Mutating a minibinder against a bacterial adenyltransferase

The target was nicotinic acid mononucleotide adenyltransferase from Marinimicrobia bacterium, possibly a single domain of it.

Target sequence: MRNYLIISLLFLSVGFCQQIIHTTAYENGNIKSITYYNKTRNGLEKVKYEQYYKNGQKMEEITFKDDKQVGKWTFYNIDGSVRGVIEY

Starting minibinder sequence: SNENKPIKVSIGEARLEIKKDGTISIRASPSGEADRKKLIKLLRGLLRELGVDVDDDAADDETIELAREAVKKHSMSEIPRLLGRAMLPLQ

Folding the sequences together gives this model.
Amino acid sequence: MRNYLIISLLFLSVGFCQQIIHTTAYENGNIKSITYYNKTRNGLEKVKYEQYYKNGQKMEEITFKDDKQVGKWTFYNIDGSVRGVIEY
Amino acid sequence: SNENKPIKVSIGEARLEIKKDGTISIRASPSGEADRKKLIKLLRGLLRELGVDVDDDAADDETIELAREAVKKHSMSEIPRLLGRAMLPLQ
Repeated sequence: MRNYLIISLLFLSVGFCQQIIHTTAYENGNIKSITYYNKTRNGLEKVKYEQYYKNGQKMEEITFKDDKQVGKWTFYNIDGSVRGVIEY
Repeated sequence: SNENKPIKVSIGEARLEIKKDGTISIRASPSGEADRKKLIKLLRGLLRELGVDVDDDAADDETIELAREAVKKHSMSEIPRLLGRAMLPLQ
């Protein structure tokens, strides 16, 4: 009980020192998606999005700048090899 | 204001560019013909996302020409998102 409180405070402290993340999960507990934000004076700015297959392999990742999709949108096959890349 | 930038897609050793004026080019290394065929298949997926019926067995040149005409009728800001939707089921 008391140790859980200390652990929670450490995670919050790490979150403020790094990018803020939001995760979702499949029913089996494996990660389904991760969204990354930087905290700015104007609020949270989305910087990256990742989606995963149920087996834990990355499915896609998207980079953002100024809340717009920029740079690369990378897609992966379920075996982990790159399927393709879209740039705009 | 970045409407002048082409959309670039790569699959393996093949490259696709789509420009605002509707020009579409596909380039592949000599060993990249299978990757080029995947880019053509991706263009068929894009066409379906744009509401254009296209046969799975349509000729490659016919697919490219249909894509040129369809892209001219749409905003360049929409095309990358629809390409992404077409890429997800691509095998």

All structures and effects on binding described here came from computer prediction, not from laboratory measurement.

The first candidate, I11R+G84W, ranked far lower than the starting design, which remained the reference, the best design so far. Binder I11 and G84 had only grazed the target. The new arginine, in the binder's first strand, packed on target R83 and hydrogen-bonded to its backbone. The tryptophan, in the third helix, packed on target W73 and F75 and hydrogen-bonded to E60. These added contacts did not explain the drop, though placing two positive side chains together or forcing a large ring into a glycine's space may have carried a cost.

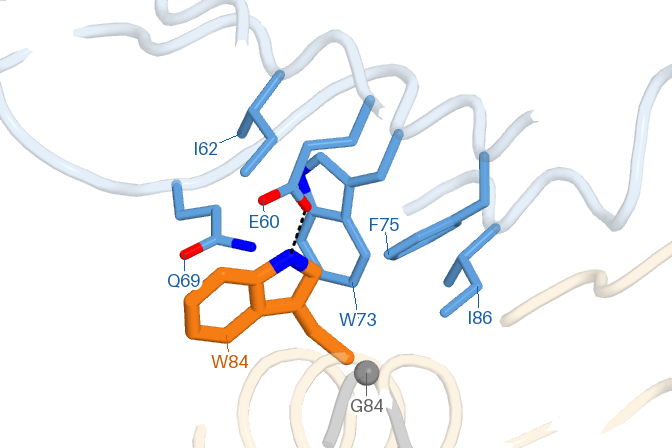
G84W is shown near target E60, W73 and F75, with the old side chain in gray, the new one in orange and target residues in blue. Only one of the repeated predictions is pictured each time, with dashes for its possible hydrogen bonds; the discussion ignores those that don't recur across predictions.

With V9L+L88A, the modelled interaction got much weaker. In the first strand, leucine rested against target I86 as valine had. In the third helix, alanine kept the backbone hydrogen bond to target R83 but lost the leucine's packing on M59 and F75, and binder M87 lost its contact with target I86. Stripping a hydrophobic side chain from a hydrophobic patch was a plausible cause, although the two mutations were not separated.

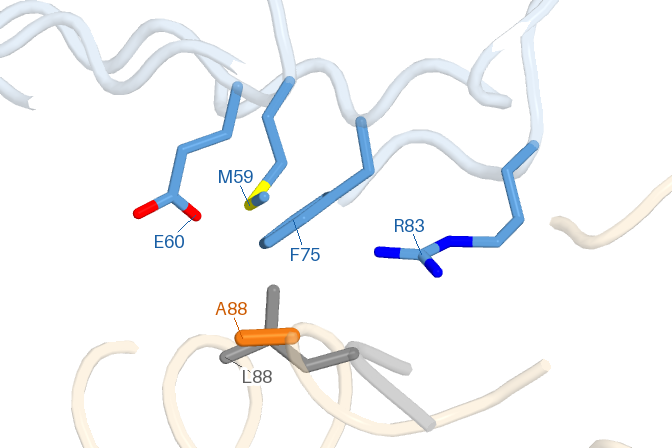
L88A is shown with target M59, E60, F75 and R83.

I7M+M87S was a far poorer predicted binder. In the reference, I7 in the first strand lay against target Y88, while M87 in the third helix packed on target F75, R83, G84 and I86 and made a backbone hydrogen bond to R83. The candidate could not be placed on the target with confidence, so its contacts were unknown. A short, polar serine would be unlikely to fill the methionine's space, but I7M may also have contributed.

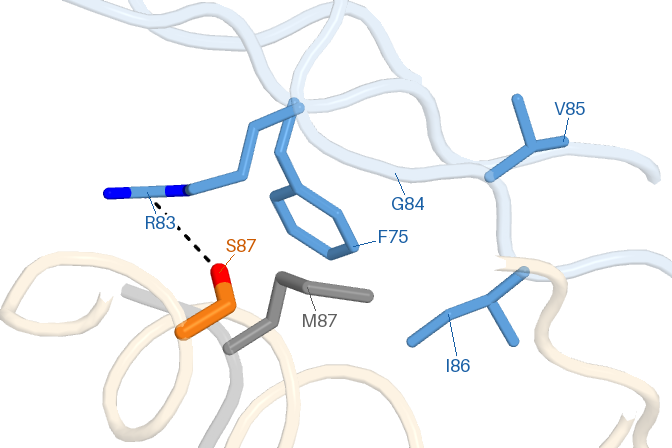
M87S is shown with target F75, R83, G84 and I86.

E78H+P89K was predicted to strengthen binding and became the reference. Both positions were in the third helix, where 78 had no stable target contact and 89 only brushed target R83, before and after. The gains appeared elsewhere: binder N2 formed a backbone hydrogen bond to target Y88, M76 packed on that tyrosine, and P80 reached target W73. The effect thus seemed indirect. Replacing a proline, which cannot donate a helical hydrogen bond, may have let the helix settle differently.

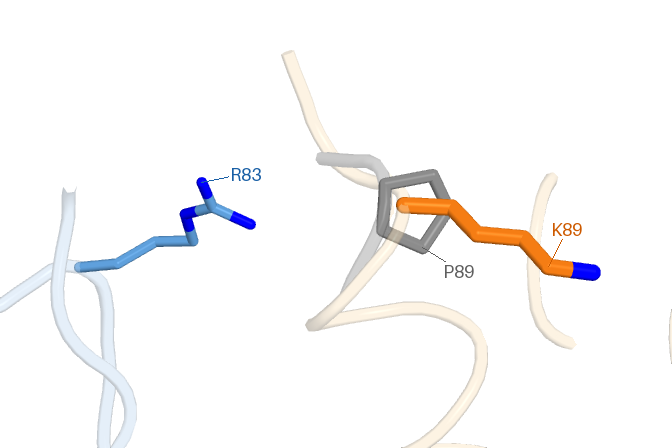
P89K is shown beside target R83.

E3Q+M87Q ranked far below this new reference. Position 3, in the binder's opening loop, gave up a faint contact with target Y88. Glutamine at 87 still packed on target F75 but lost the contacts with R83, G84 and I86, including the backbone hydrogen bond. Binder N2, P80 and L88 also lost their links to target Y88, W73 and M59, respectively. Glutamine is about as long as methionine, which suggested that the site needed nonpolar character as well as reach.

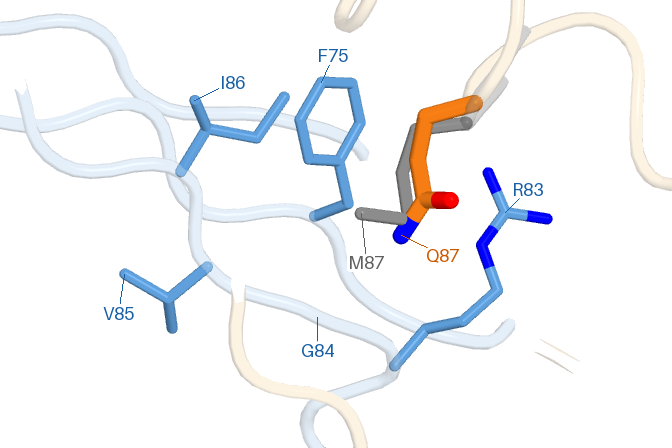
M87Q is shown with target F75, R83, G84 and I86.

V9I+L83M left predicted binding about the same, and the reference stood. Isoleucine, a branched residue well suited to a strand, preserved the packing of binder position 9 on target I86. Methionine at 83, in the third helix, packed on that same residue, which leucine had hardly reached. These conservative hydrophobic swaps were tolerated together, but the added contact brought no evident benefit.

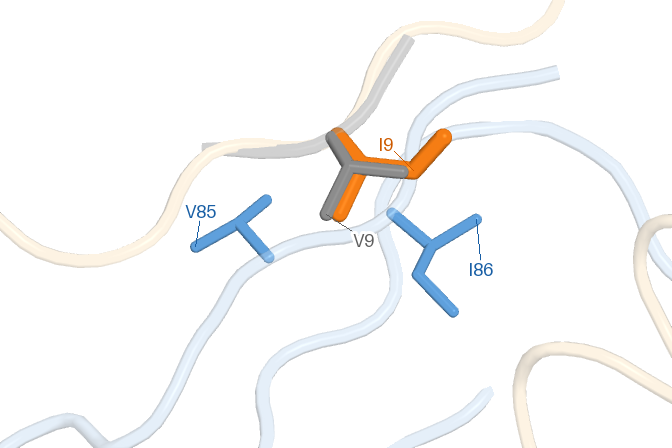
V9I is shown with target V85 and I86.

P6N+R81Q also ranked level with the reference and was not kept. Binder loop position 6 stayed at the fringe of target E87 and Y88. In the third helix, the arginine's glancing contact with target W73 gave way to glutamine packing on Q69, while binder M76 came away from target Y88. The gain and loss may have offset each other, or neither may have mattered much.

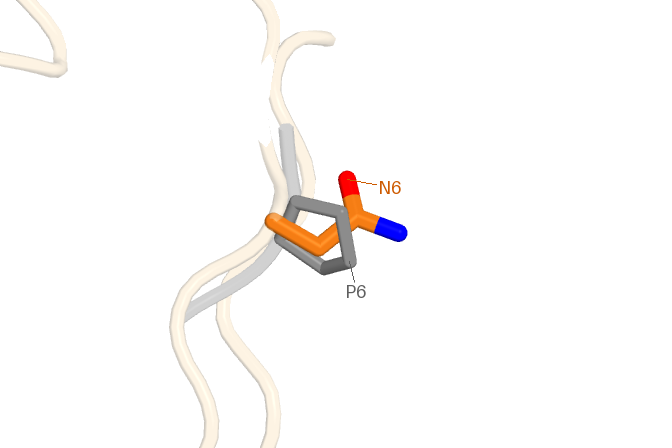
P6N is shown, with no target residue near enough to be drawn.

N2S+M87A was predicted to weaken binding greatly, and no reliable arrangement of the complex emerged. In the reference, loop residue N2 made a backbone hydrogen bond to target Y88, something serine could in principle also do. Alanine at 87, however, offered only a methyl group where methionine had stretched between target F75 and I86. That made the loss of side-chain bulk the likelier explanation.

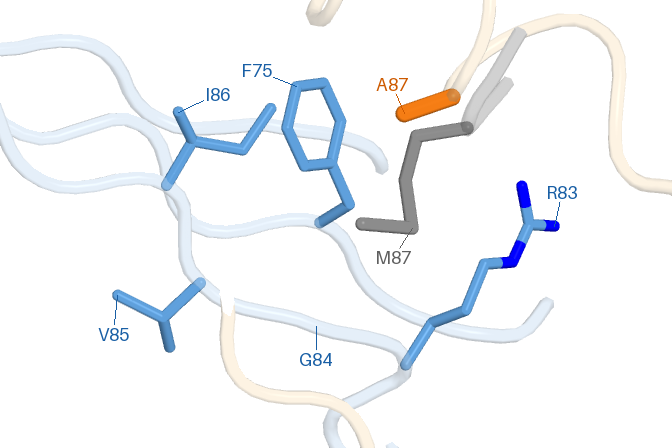
M87A is shown with target F75, R83, G84 and I86.

The modelled interaction got weaker with M76I+L88F, both in the third helix. Phenylalanine retained the leucine's packing on target M59, E60 and F75 and its backbone hydrogen bond to R83. Isoleucine at 76 lost the methionine's contact with target Y88, and the links from binder N2 to Y88 and from P80 to target W73 disappeared too. These were the very contacts gained with E78H+P89K. The shorter isoleucine may have lacked reach, or the larger ring may have shifted the helix.

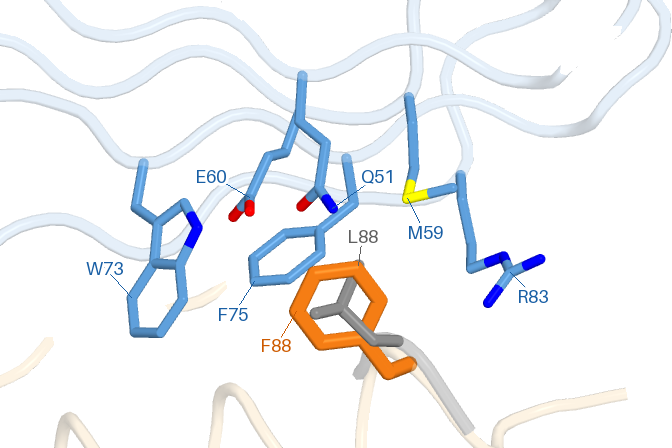
L88F is shown with target M59, E60, F75 and R83.

V9A+M87K ranked far lower and gave no dependable binding pose. Both mutations altered binder residues that had packed on target I86. Alanine shortened the strand's side chain, and lysine put a positive charge into the methionine's largely nonpolar site, close to target R83. Either change could have undermined the interface.

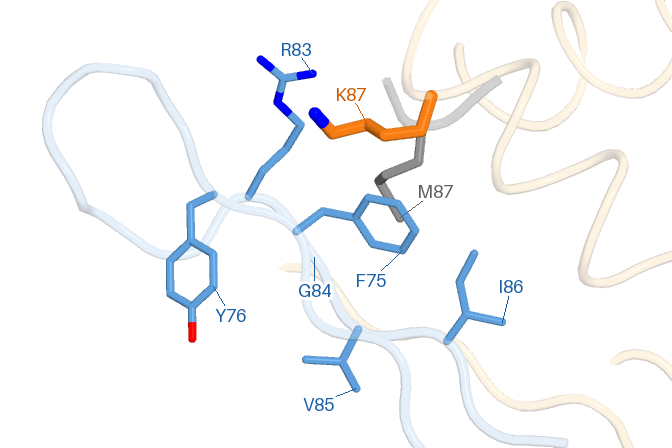
M87K is shown with target F75, R83 and I86, with the candidate overlaid on the reference's pose.

K5E+P80V was a better predicted binder and took over as the reference, retaining E78H+P89K. Binder loop position 5 only skimmed target Y88 with either charge. At 80, in the third helix, valine kept the proline's packing on target W73 and Y88 and added V70. A compact hydrophobic side chain plausibly suited this cluster of nonpolar and aromatic residues, though a contribution from the charge reversal could not be excluded.

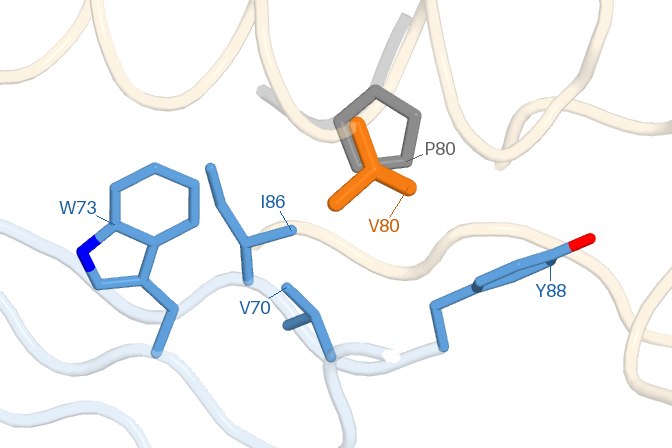
P80V is shown with target V70, W73, I86 and Y88.

I7H+L90W was predicted to weaken binding relative to that design. Histidine packed on target Y88 as isoleucine had. In the binder's final loop, tryptophan lay against target R83, but the backbone hydrogen bond from position 90 to that residue was gone. Binder M76, V80 and M87 also lost their packing on target Y88, V70 and I86, respectively. Accommodating the new rings may have disturbed the seating of the third helix.

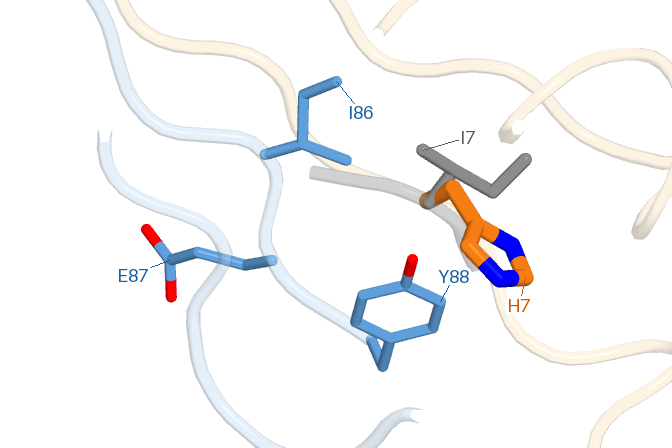
I7H is shown with target I86, E87 and Y88.

N2A+E5Q, both in the opening loop, made no appreciable difference to predicted binding, so the reference stayed. Binder N2 had by now acquired a hydrogen bond to target Q69 and packing on Y88. Alanine lost the Q69 bond but kept both the packing and the backbone hydrogen bond to Y88, while position 5 remained peripheral. Neither the asparagine's amide nor the glutamate's charge appeared essential.

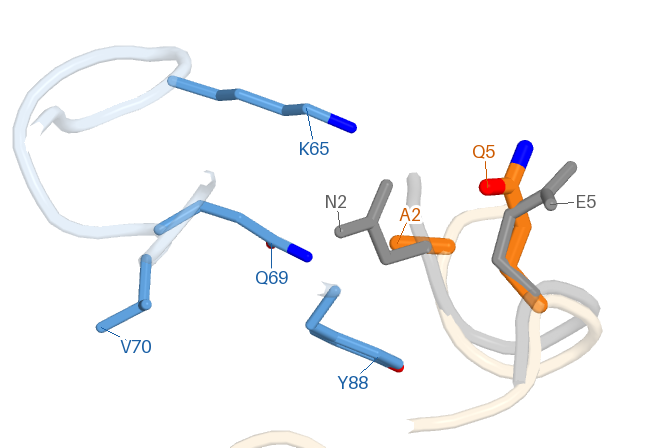
N2A+E5Q is shown with target K65, Q69, V70 and Y88.

M87Q+K89P ranked lower than the reference. Glutamine kept contact with target F75 and, this time, the backbone hydrogen bond to R83, but no longer packed on R83, G84 or I86. The restored proline at 89 lost the lysine's light touch on R83. Binder V80 left target W73, and L88 lost both its packing on target M59 and its backbone bond to R83. Glutamine again seemed an inadequate stand-in for methionine, although the proline may also have distorted the end of the helix.

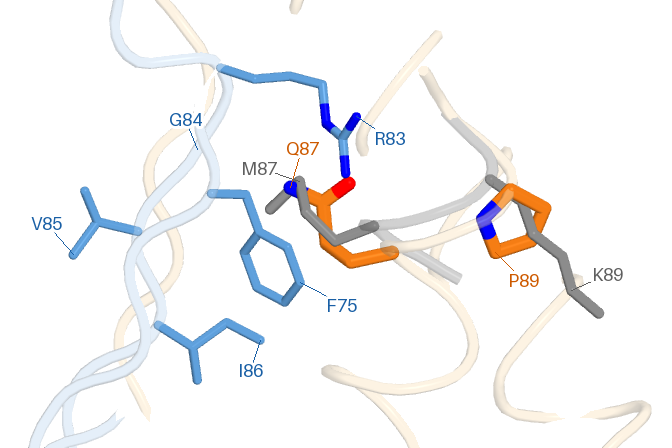
M87Q+K89P is shown with target F75, R83, G84 and I86.

P6L+I11E was a poorer predicted binder. Loop position 6 remained marginal, while glutamate in the first strand formed a salt bridge with target R83, which isoleucine had scarcely touched. Meanwhile, binder M87 lost its packing on target G84 and I86, and V80 lost target W73. The charge pair apparently did not repay the lost packing. Both charges had now been tried at position 11, each in a candidate that ranked lower.

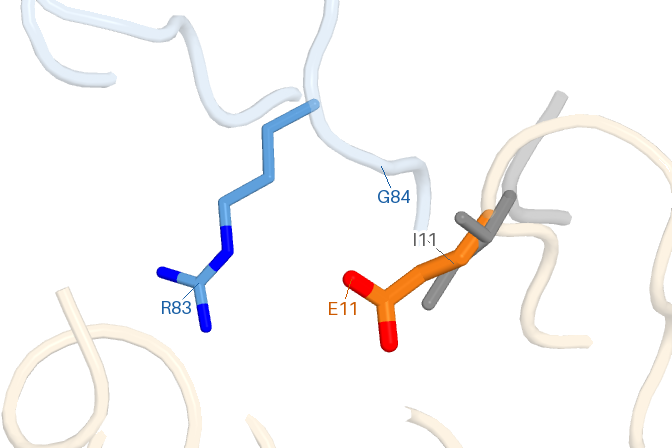
I11E is shown with target R83 and G84.

N2P+E3A ranked about the same as the reference and was set aside. Binder N2 had contacted target Q69 and Y88, and E3 had made a backbone hydrogen bond to Y88. Neither replacement held any lasting contact with the target. Losing these interactions at no evident cost suggested that the tip of the opening loop contributed little to predicted binding.

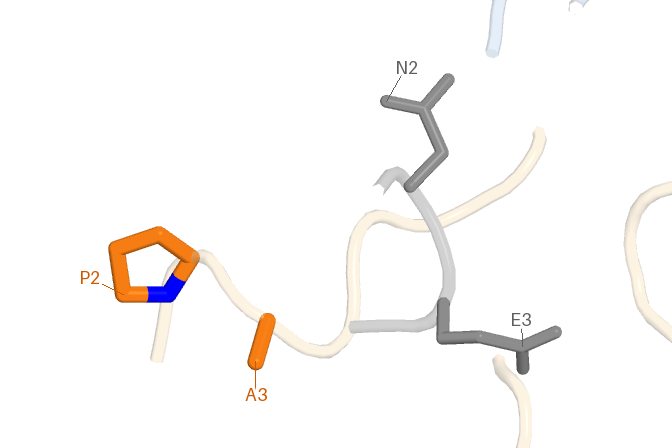
N2P+E3A is shown with the old binder overlaid on the new pose, and no target residue lies close enough to be drawn.

K8G+Q91L left the modelled interaction essentially unchanged and was not carried forward. Glycine preserved the hydrogen bonding between the binder's first strand and target E87, which ran backbone to backbone and needed no side chain. Terminal position 91 stayed clear of the target. Binder R15 gained a salt bridge with target E87, without a discernible advantage.

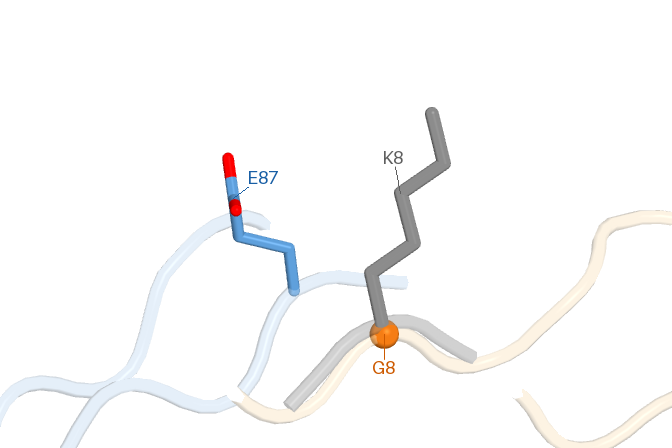
K8G is shown beside target E87.

The best design overall was therefore the start plus K5E+E78H+P80V+P89K. It ranked far higher than the starting design, and its interface was predicted with confidence.

Final sequence: SNENEPIKVSIGEARLEIKKDGTISIRASPSGEADRKKLIKLLRGLLRELGVDVDDDAADDETIELAREAVKKHSMSHIVRLLGRAMLKLQ

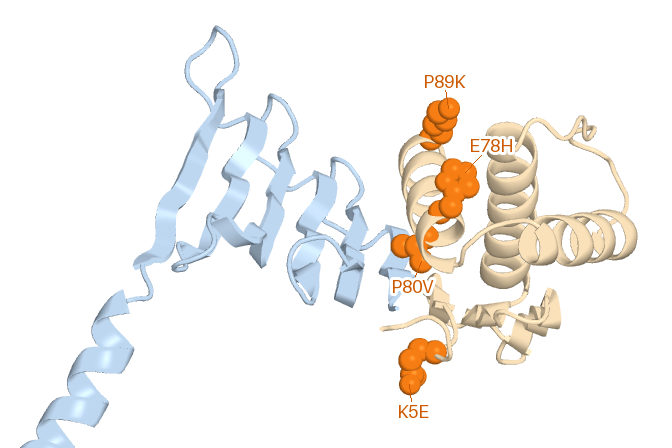
The final complex is shown with the target in pale blue, the binder in pale orange and the side chains that differ from the start as orange spheres.

The predictions favored a binder that paired a strand with the target and laid hydrophobic side chains across the neighboring surface. Binder positions 8 and 10 supplied backbone hydrogen bonds to target E87 and V85, with isoleucine at 7 against target Y88 and valine or isoleucine at 9 against I86. In the third helix, the favored residues were methionine at 87, spanning target F75, R83, G84 and I86, and leucine at 88, covering M59, E60 and F75. Valine at 80 sat among target V70, W73 and Y88, with methionine at 76 also meeting Y88. The backbones of binder residues 87, 88 and 90 held target R83.

Because mutations came in pairs, these preferences remained inferences. The most consistent was to keep M87, since every candidate with a small, polar or charged residue there ranked lower. The predictions also argued against alanine at 88, prolines at 80 and 89, charges at 11 and tryptophan at 84 or 90. The tip of the opening loop tolerated change, and extra hydrogen bonds or salt bridges offered no predicted substitute for keeping the hydrophobic packing intact.